# Nanobody design against a putative Se/S carrier protein-like domain

The target is a putative Se/S carrier protein-like domain-containing protein from Syntrophothermus.

Target sequence: MEEVDWYVLFPNHHEGLRLYRKLQVHGISCTIAPTPRAVSCCCGISLVVPAEAVDEVKAVAETVQVKVEGIVPVAKRKQWKYRSS

Starting nanobody (the binder), numbered sequentially: QVQLVESGGGPVEAGGSLRLSCAASGRLPDNFALAWFRQAPGKEREFLSVLWWNVNVTSIADSVKGRFTMSRDPAKITVYLQMNGLKPEDTAVYYCAAMPYYQAYNTASTSRYADWGQGTQVTVSS

A model of the two together, with the target as the first chain:
Amino acid sequence: MEEVDWYVLFPNHHEGLRLYRKLQVHGISCTIAPTPRAVSCCCGISLVVPAEAVDEVKAVAETVQVKVEGIVPVAKRKQWKYRSS
Amino acid sequence: QVQLVESGGGPVEAGGSLRLSCAASGRLPDNFALAWFRQAPGKEREFLSVLWWNVNVTSIADSVKGRFTMSRDPAKITVYLQMNGLKPEDTAVYYCAAMPYYQAYNTASTSRYADWGQGTQVTVSS
């Protein structure tokens, strides 16, 4: 079983921040992160959510009518390989 | 660039099972996903499932969750759709599609998929 982070993708920053605030109100763990190059489609920011929260995130997004381009799994990175900045 | 070949369709009685295959070949990008869609006569293509190849993670549409499952054979670069408890309303042409890794499984916009197979007919009789 692959260890993944789930990235919620948006058409723009406004939609991303709207969902972020609602997830915080619902107590759902999420982190604002740069959209990975491998999964970039439109907006440069995304939300990282745990796998167990994905269904609840979908439900909240539908309820508050936030537009989500997609929710995609991305392999977790080992800490040191990301230091290539 | 990616060639997709579906197989395994055919007639089946209601309540029965079928397993569809989609073999991928050609120039595959480093990061990709393969999806199943279906199209019943007079209807738009409906998203069924997606497998993100690089992490071997699947997602299944709610309409078929519990009846359909998706899997892969990495040696053959092939994905499968196992269909159980088939109903006459499952009658459709089933398509395999390749998409960019980031593409959502939501299929309202089929224009996001660059490569499609020719489809395989599934006919479920009562």

All structures and effects here come from computation, with outcomes judged by interface scores rather than measured in the laboratory.

## Candidate 1

Problem: What happens when the binder takes W52→A in CDR2 and Y101→K in CDR3?

Solution: Predicted affinity falls sharply, and the starting design remains the running best. W52 lies against target W6, V72 and P73, while Y101 touches target V39 and hydrogen-bonds to the P73 backbone. The candidate cannot be placed reliably, probably because neither alanine nor flexible, charged lysine replaces a ring on this nonpolar surface.

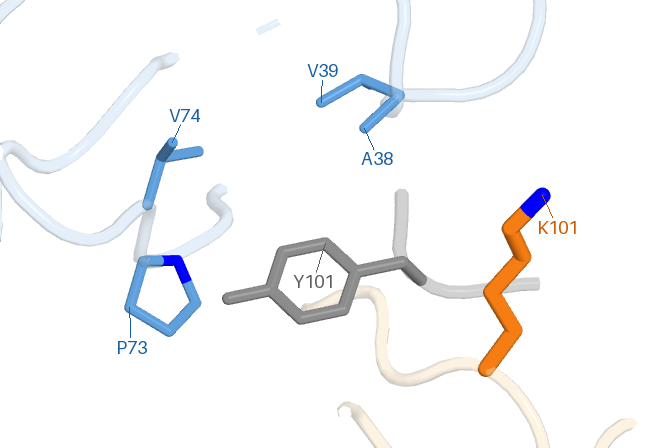
Y101→K near target A38, V39, P73 and V74, with the old side chain gray, the new one orange and target residues blue. Dashes in these pictures mark polar contacts in a single prediction; the text counts only contacts that most of the models share.

## Candidate 2

Problem: How do W52→F, V55→Y and V57→I in CDR2 fare with A108→P in CDR3?

Solution: The candidate is far inferior by the score. In the running best, V55 meets target E2, V4, P73 and A75, and V57 meets target V4, W6 and P73; A108 has no lasting contact. Enlarging both valines while shrinking W52 may spoil a close fit, though no dependable pose emerges to confirm it.

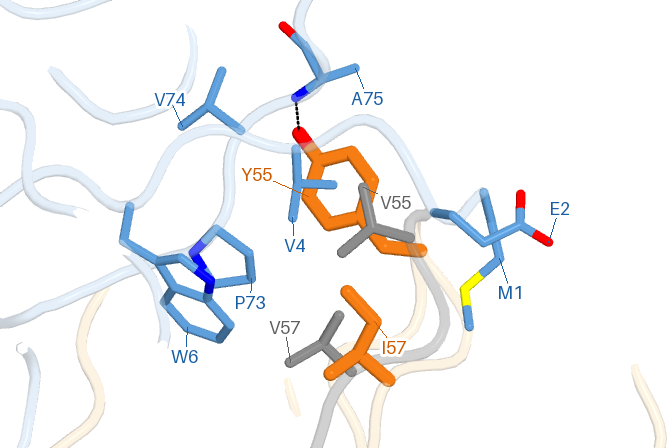
V55→Y and V57→I beside target E2, V4, W6, P73 and A75.

## Candidate 3

Problem: What follows from W52→F together with the CDR3 changes P100→D, Y101→G and R112→K?

Solution: Predicted binding is weaker, with an uncertain pose. P100 and R112 have no regular contact to lose. The likelier costs are glycine, which removes the Y101 ring and its hydrogen bond, and phenylalanine, which offers target W6 and P73 less surface than tryptophan.

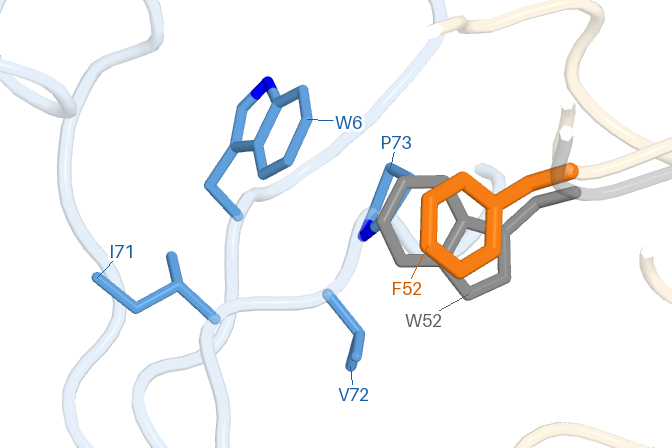
W52→F beside target W6, I71, V72 and P73.

## Candidate 4

Problem: What does CDR3 do with Y101→R and R112→Q?

Solution: Predicted affinity falls, and the binder's placement becomes unclear. Arginine can donate a hydrogen bond, as Y101 does to target P73, but it brings charge and flexibility where a rigid ring rests on target V39. That seems the more direct explanation, since R112 makes no consistent contact.

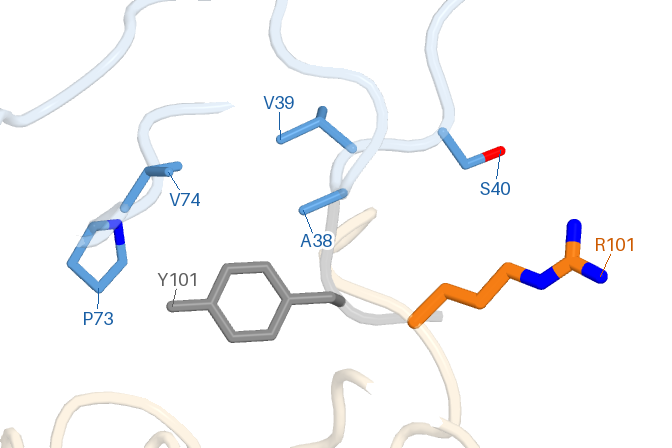
Y101→R near target A38, V39, S40, P73 and V74.

## Candidate 5

Problem: How does V55→P combine with Y101→T, Y102→R and Y105→R?

Solution: Predicted binding is much weaker, and no pose is trustworthy. Besides the V55 and Y101 contacts, the candidate alters Y102, which grazes target A38 to C41 and V72, and Y105, which leans on target K58. Arginines may suit neither that largely nonpolar stretch nor a neighboring lysine, but their effects cannot be separated from the rest.

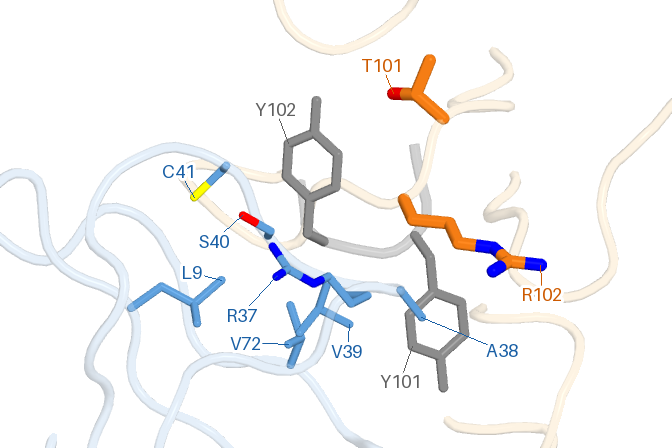
Y102→R and Y101→T in superimposed designs, near target L9, R37 to C41 and V72.

## Candidate 6

Problem: What is the effect of N31→G in CDR1 with Y101→F?

Solution: By the score, the candidate is inferior, and its pose is unresolved. Phenylalanine keeps the ring but lacks the hydroxyl that presumably bonds Y101 to the target P73 backbone. This suggests that the hydroxyl matters, although glycine at the noncontacting position 31 could also loosen CDR1.

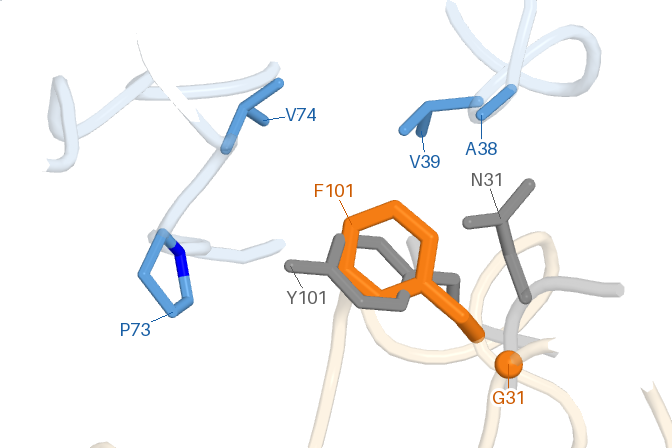
Y101→F and N31→G, with target A38, V39, P73 and V74.

## Candidate 7

Problem: How does the binder respond to Y101→R with A104→P?

Solution: Predicted affinity falls steeply, leaving no credible pose. Arginine again replaces the ring that touches target V39. A104 does not itself engage the target, but proline restricts the backbone and may bend CDR3 unfavorably, which could explain a larger loss than in candidate 4.

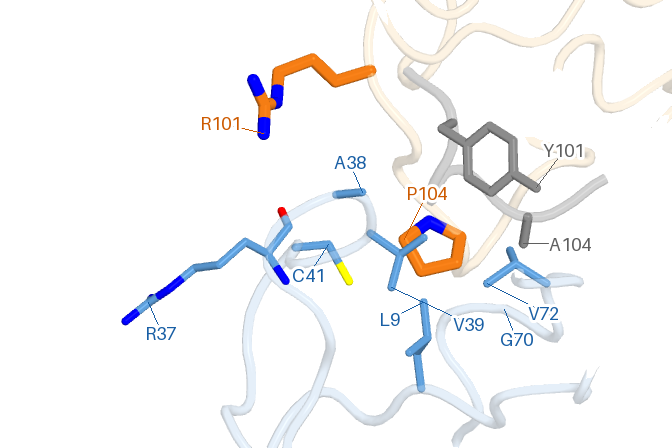
A104→P and Y101→R in superimposed designs, near target L9, R37 to V39, C41, G70 and V72.

## Candidate 8

Problem: What comes of Y101→F paired with Y105→N?

Solution: Predicted binding is weaker, and the starting design is still the running best. Y101 loses its hydroxyl, and a short amide replaces the Y105 ring that lies along target K58. With the new pose in doubt, either could be responsible, though the shared Y101→F fits the similar loss in candidate 6.

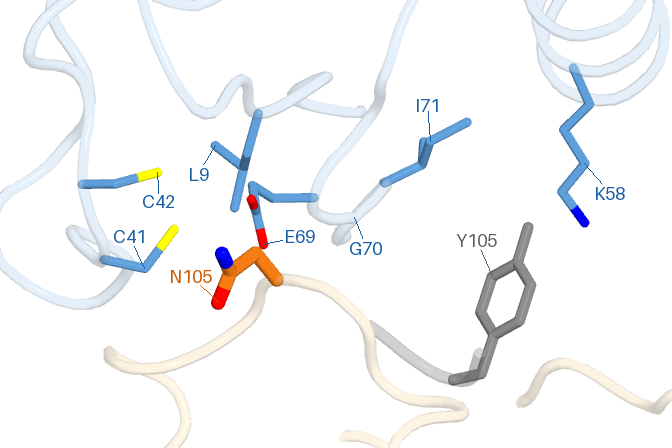
Y105→N in superimposed designs, near target L9, C41, K58 and E69 to I71.

## Candidate 9

Problem: What do A33→V in CDR1, N54→Q in CDR2, and M99→A and Q103→Y in CDR3 do together?

Solution: Predicted affinity rises greatly, and all four changes carry forward into a new running best. None of the old residues has a stable contact. Q54 now brushes target E2 and Y103 brushes target S40, while V33 and A99 stay out of the interface.

The larger difference is a shift in pose. Y101 and Y102 both settle against target A38, and Y102 forms a hydrogen bond between its own backbone and that of target S40. Y105 now lies on target L9, S40, C41 and E69. The changes may let CDR3 seat its existing tyrosines more fully, but no single one can be credited.

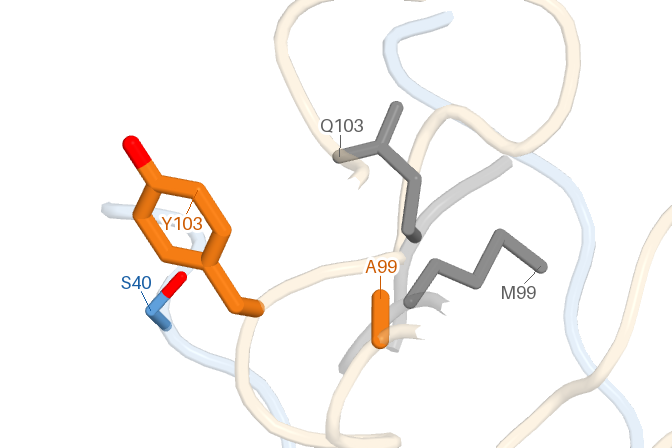
Q103→Y and M99→A in superimposed designs, with target S40.

## Candidate 10

Problem: How do Y101→G and N106→L affect CDR3?

Solution: The result is far inferior by the score, with no well-defined pose. In the running best, Y101 spans target A38, V39 and V72 and retains its bond to P73, whereas N106 only skims target E69. Glycine leaves no side chain for any of the tyrosine's roles, making it the likelier cause.

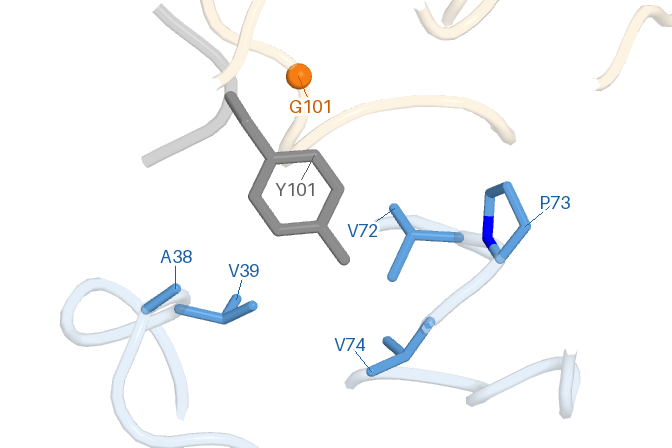
Y101→G beside target A38, V39 and V72 to V74.

## Candidate 11

Problem: What about W52→I, Q54→G and V55→P in CDR2, plus Y101→D?

Solution: Predicted binding is far weaker, and the placement is unreliable. V55 shares a backbone hydrogen bond with target E2, which proline could disrupt by constraining the loop and lacking an amide hydrogen. The W52 and Y101 rings also disappear, with aspartate bringing charge to a nonpolar site. Glycine removes the side chain of Q54, which has only a light contact with target E2.

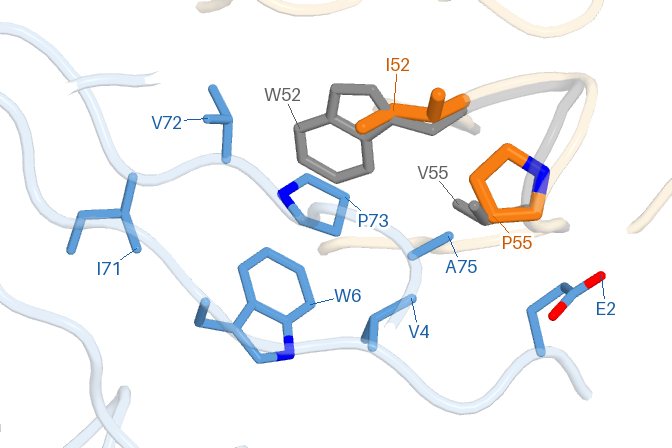
V55→P and W52→I in superimposed designs, near target E2, V4, W6, I71 to P73 and A75.

## Candidate 12

Problem: What results from P29→S in CDR1 and P100→A in CDR3?

Solution: Predicted affinity falls a long way, and no firm pose remains. Neither proline contacts the target consistently, so contacts do not explain the loss. Altered loop shape is possible, but which change matters is unknown.

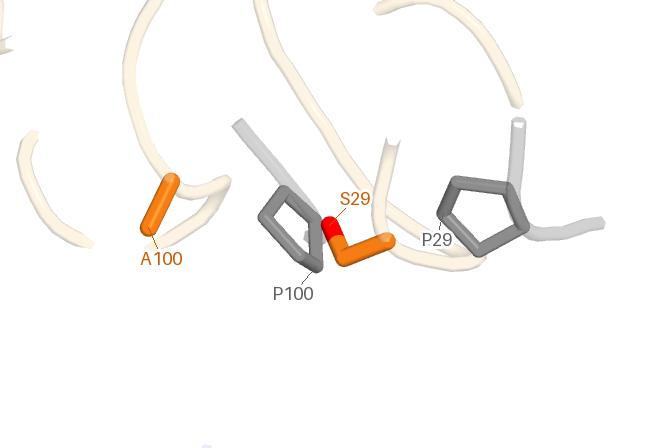
P29→S and P100→A, with no target residue near enough to draw.

## Candidate 13

Problem: How does the binder fare with V55→I and Y105→G?

Solution: It is greatly inferior by the score and cannot be positioned with confidence. Isoleucine adds only one carbon where V55 meets target E2, V4, P73 and A75. Glycine removes the whole ring covering target L9, S40, C41 and E69. The latter looks more damaging, though crowding at position 55 is not excluded.

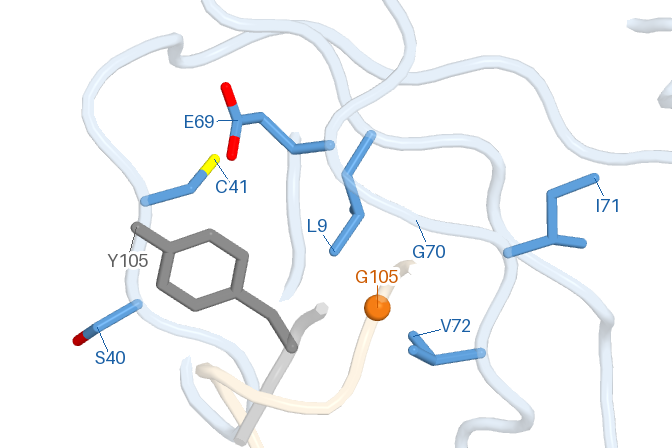
Y105→G beside target L9, S40, C41 and E69 to V72.

## Candidate 14

Problem: What happens with V57→Q, Y101→F, Y102→I and Y105→I?

Solution: Predicted binding weakens greatly, and the pose is indeterminate. Glutamine puts a polar group where V57 touches target V4, W6 and P73, and Y101 again loses its hydroxyl. The isoleucines are hydrophobic, but their branched shapes may not reproduce the broad contact of Y102 with target A38 to S40, or of Y105 around target L9.

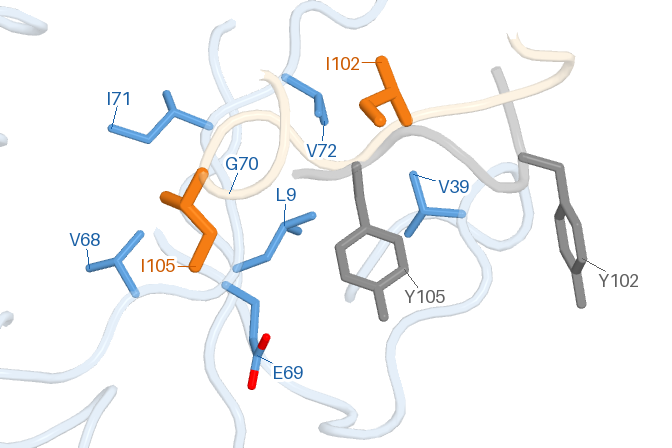
Y105→I and Y102→I in superimposed designs, near target L9, V39 and V68 to V72.

## Candidate 15

Problem: What is the outcome of V55→Y with the CDR3 changes Y101→G, T107→N and A114→L?

Solution: Predicted affinity falls heavily, with no convincing arrangement of the complex. T107 and A114 lie outside the steady interface. Tyrosine may be too bulky for the V55 site by target V4 and P73, but Y101→G also accompanies the large loss in candidate 10 and might suffice here.

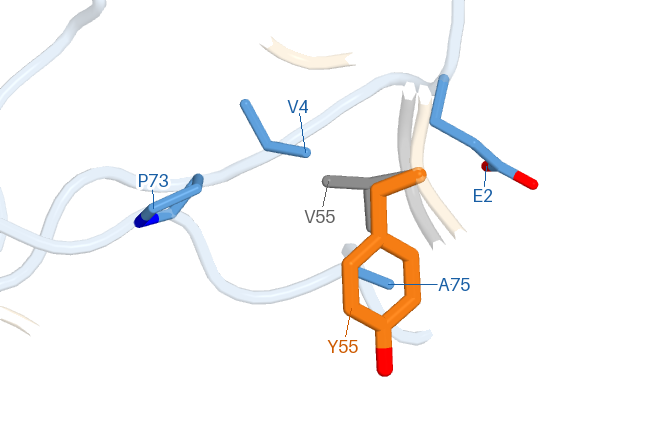
V55→Y in superimposed designs, near target E2, V4, P73 and A75.

## Candidate 16

Problem: How does CDR3 respond to Y101→R, Y102→I, Y105→V and N106→S?

Solution: The score marks this candidate as far inferior, and its pose is doubtful. The rings that cover target A38 to C41 and reach L9 and V72 are all replaced. Losing that surface probably matters more than altering the faint contact between N106 and target E69.

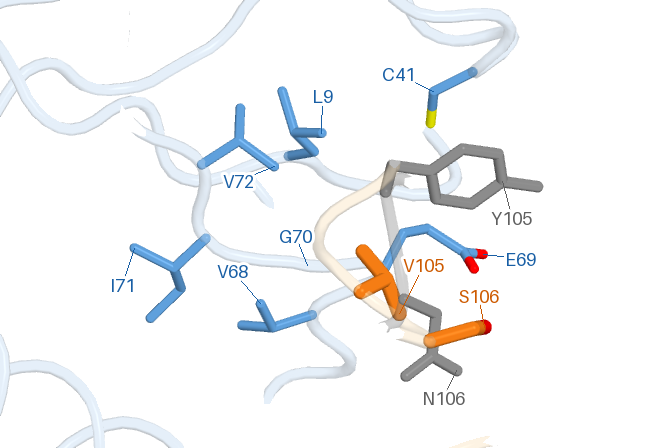
Y105→V and N106→S in superimposed designs, near target L9, C41 and V68 to V72.

## Candidate 17

Problem: What do P100→S and T107→V in CDR3 bring?

Solution: Predicted binding is stronger, and both changes join the running best. Neither position holds a contact before or after, so direct contacts do not account for the gain. An effect on CDR3 shape is plausible. The result also shows that proline is not required at position 100, making P29→S more suspect in candidate 12, although alanine and serine may behave differently.

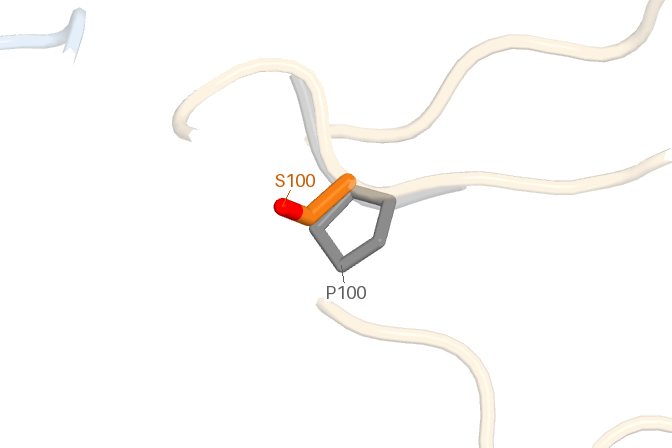
P100→S, with no target residue close enough to show.

## Candidate 18

Problem: What follows from W52→F, V57→F, Y101→G and R112→K?

Solution: Predicted affinity falls markedly, and no pose can be relied on. W52 and V57 both rest on target W6 and P73, so shrinking one and enlarging the other may upset their shared fit. Y101→G also strips away the ring and its bond to target P73, while R112 has no persistent contact.

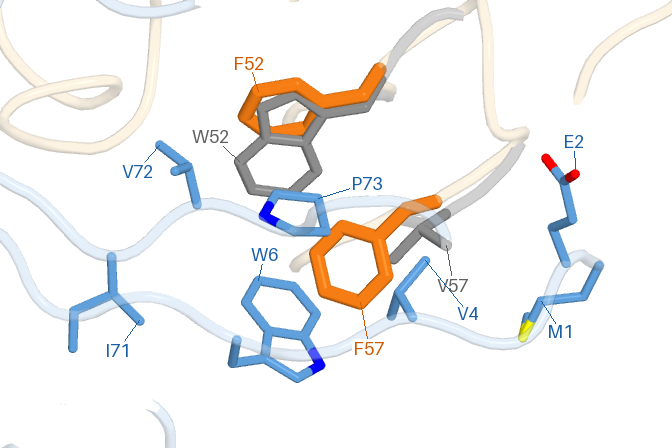
V57→F and W52→F in superimposed designs, near target M1, E2, V4, W6 and I71 to P73.

## Candidate 19

Problem: How do Y102→M and Y105→H fare in CDR3?

Solution: Predicted binding is much weaker, and the binder adopts another pose. Y102 lies on target A38 to S40 and hydrogen-bonds with S40, but M102 merely grazes target I71. Y105 covers target L9, V39 to C41 and E69, whereas H105 sits on target D55 and K58. Although W52 and Y101 are retained, the pose is not, suggesting that one or both replaced tyrosines help hold it.

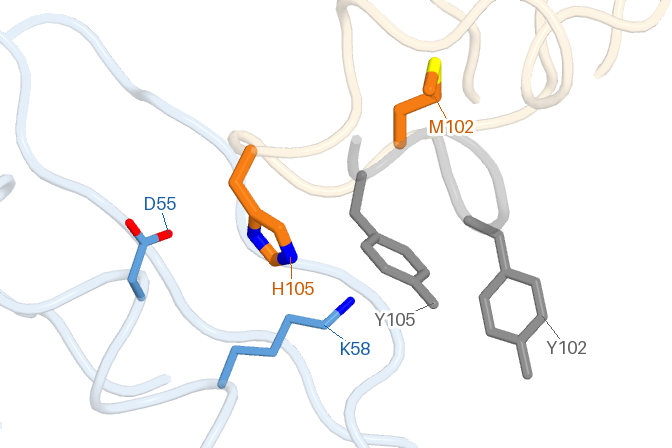
Y105→H and Y102→M in superimposed designs, with target D55 and K58.

## The final design

Candidate 17 is the best overall, carrying A33→V, N54→Q, M99→A, P100→S, Q103→Y and T107→V. It is far superior to the start by the score, and its predicted interface has moderate confidence.

Final sequence: QVQLVESGGGPVEAGGSLRLSCAASGRLPDNFVLAWFRQAPGKEREFLSVLWWQVNVTSIADSVKGRFTMSRDPAKITVYLQMNGLKPEDTAVYYCAAASYYYAYNVASTSRYADWGQGTQVTVSS

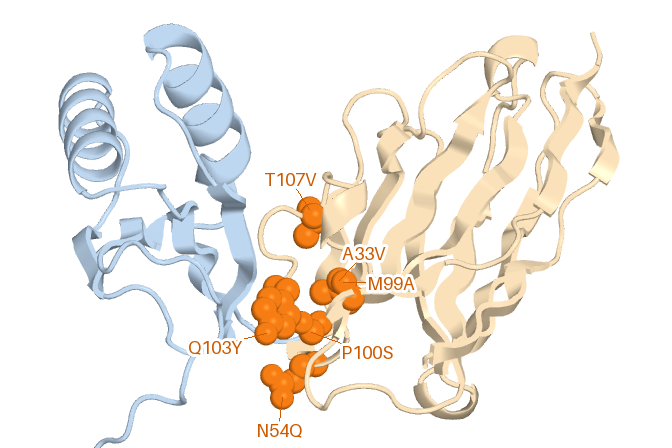
The whole final complex, with the target pale blue, the binder pale orange and side chains that differ from the start as orange spheres.

## What this target wants from a binder

The predictions favor close nonpolar packing from CDR2 on the patch around target V4, W6 and P73. That means a large aromatic at binder W52 and compact hydrophobic side chains at V55 and V57, with the V55 backbone free to hydrogen-bond to target E2.

In CDR3 they favor tyrosines. Y101 supplies a ring for target A38, V39 and V72 and a hydrogen bond to the P73 backbone. Y102 covers target A38 to S40 and bonds to S40 through its backbone, Y103 also rests on target S40, and Y105 covers target L9, V39 to C41 and E69. Outside the loops, binder K65 forms a salt bridge with target D55, though no candidate tests it.

The predictions disfavor replacing Y101, even with phenylalanine, removing the rings at 102 and 105, shrinking W52, or putting larger residues or proline at 55. Since every candidate combines changes, these preferences are inferred from patterns. Both predicted gains come from keeping the contacting residues and varying loop positions with no steady contact, but candidate 12 shows that such positions can also be costly to change.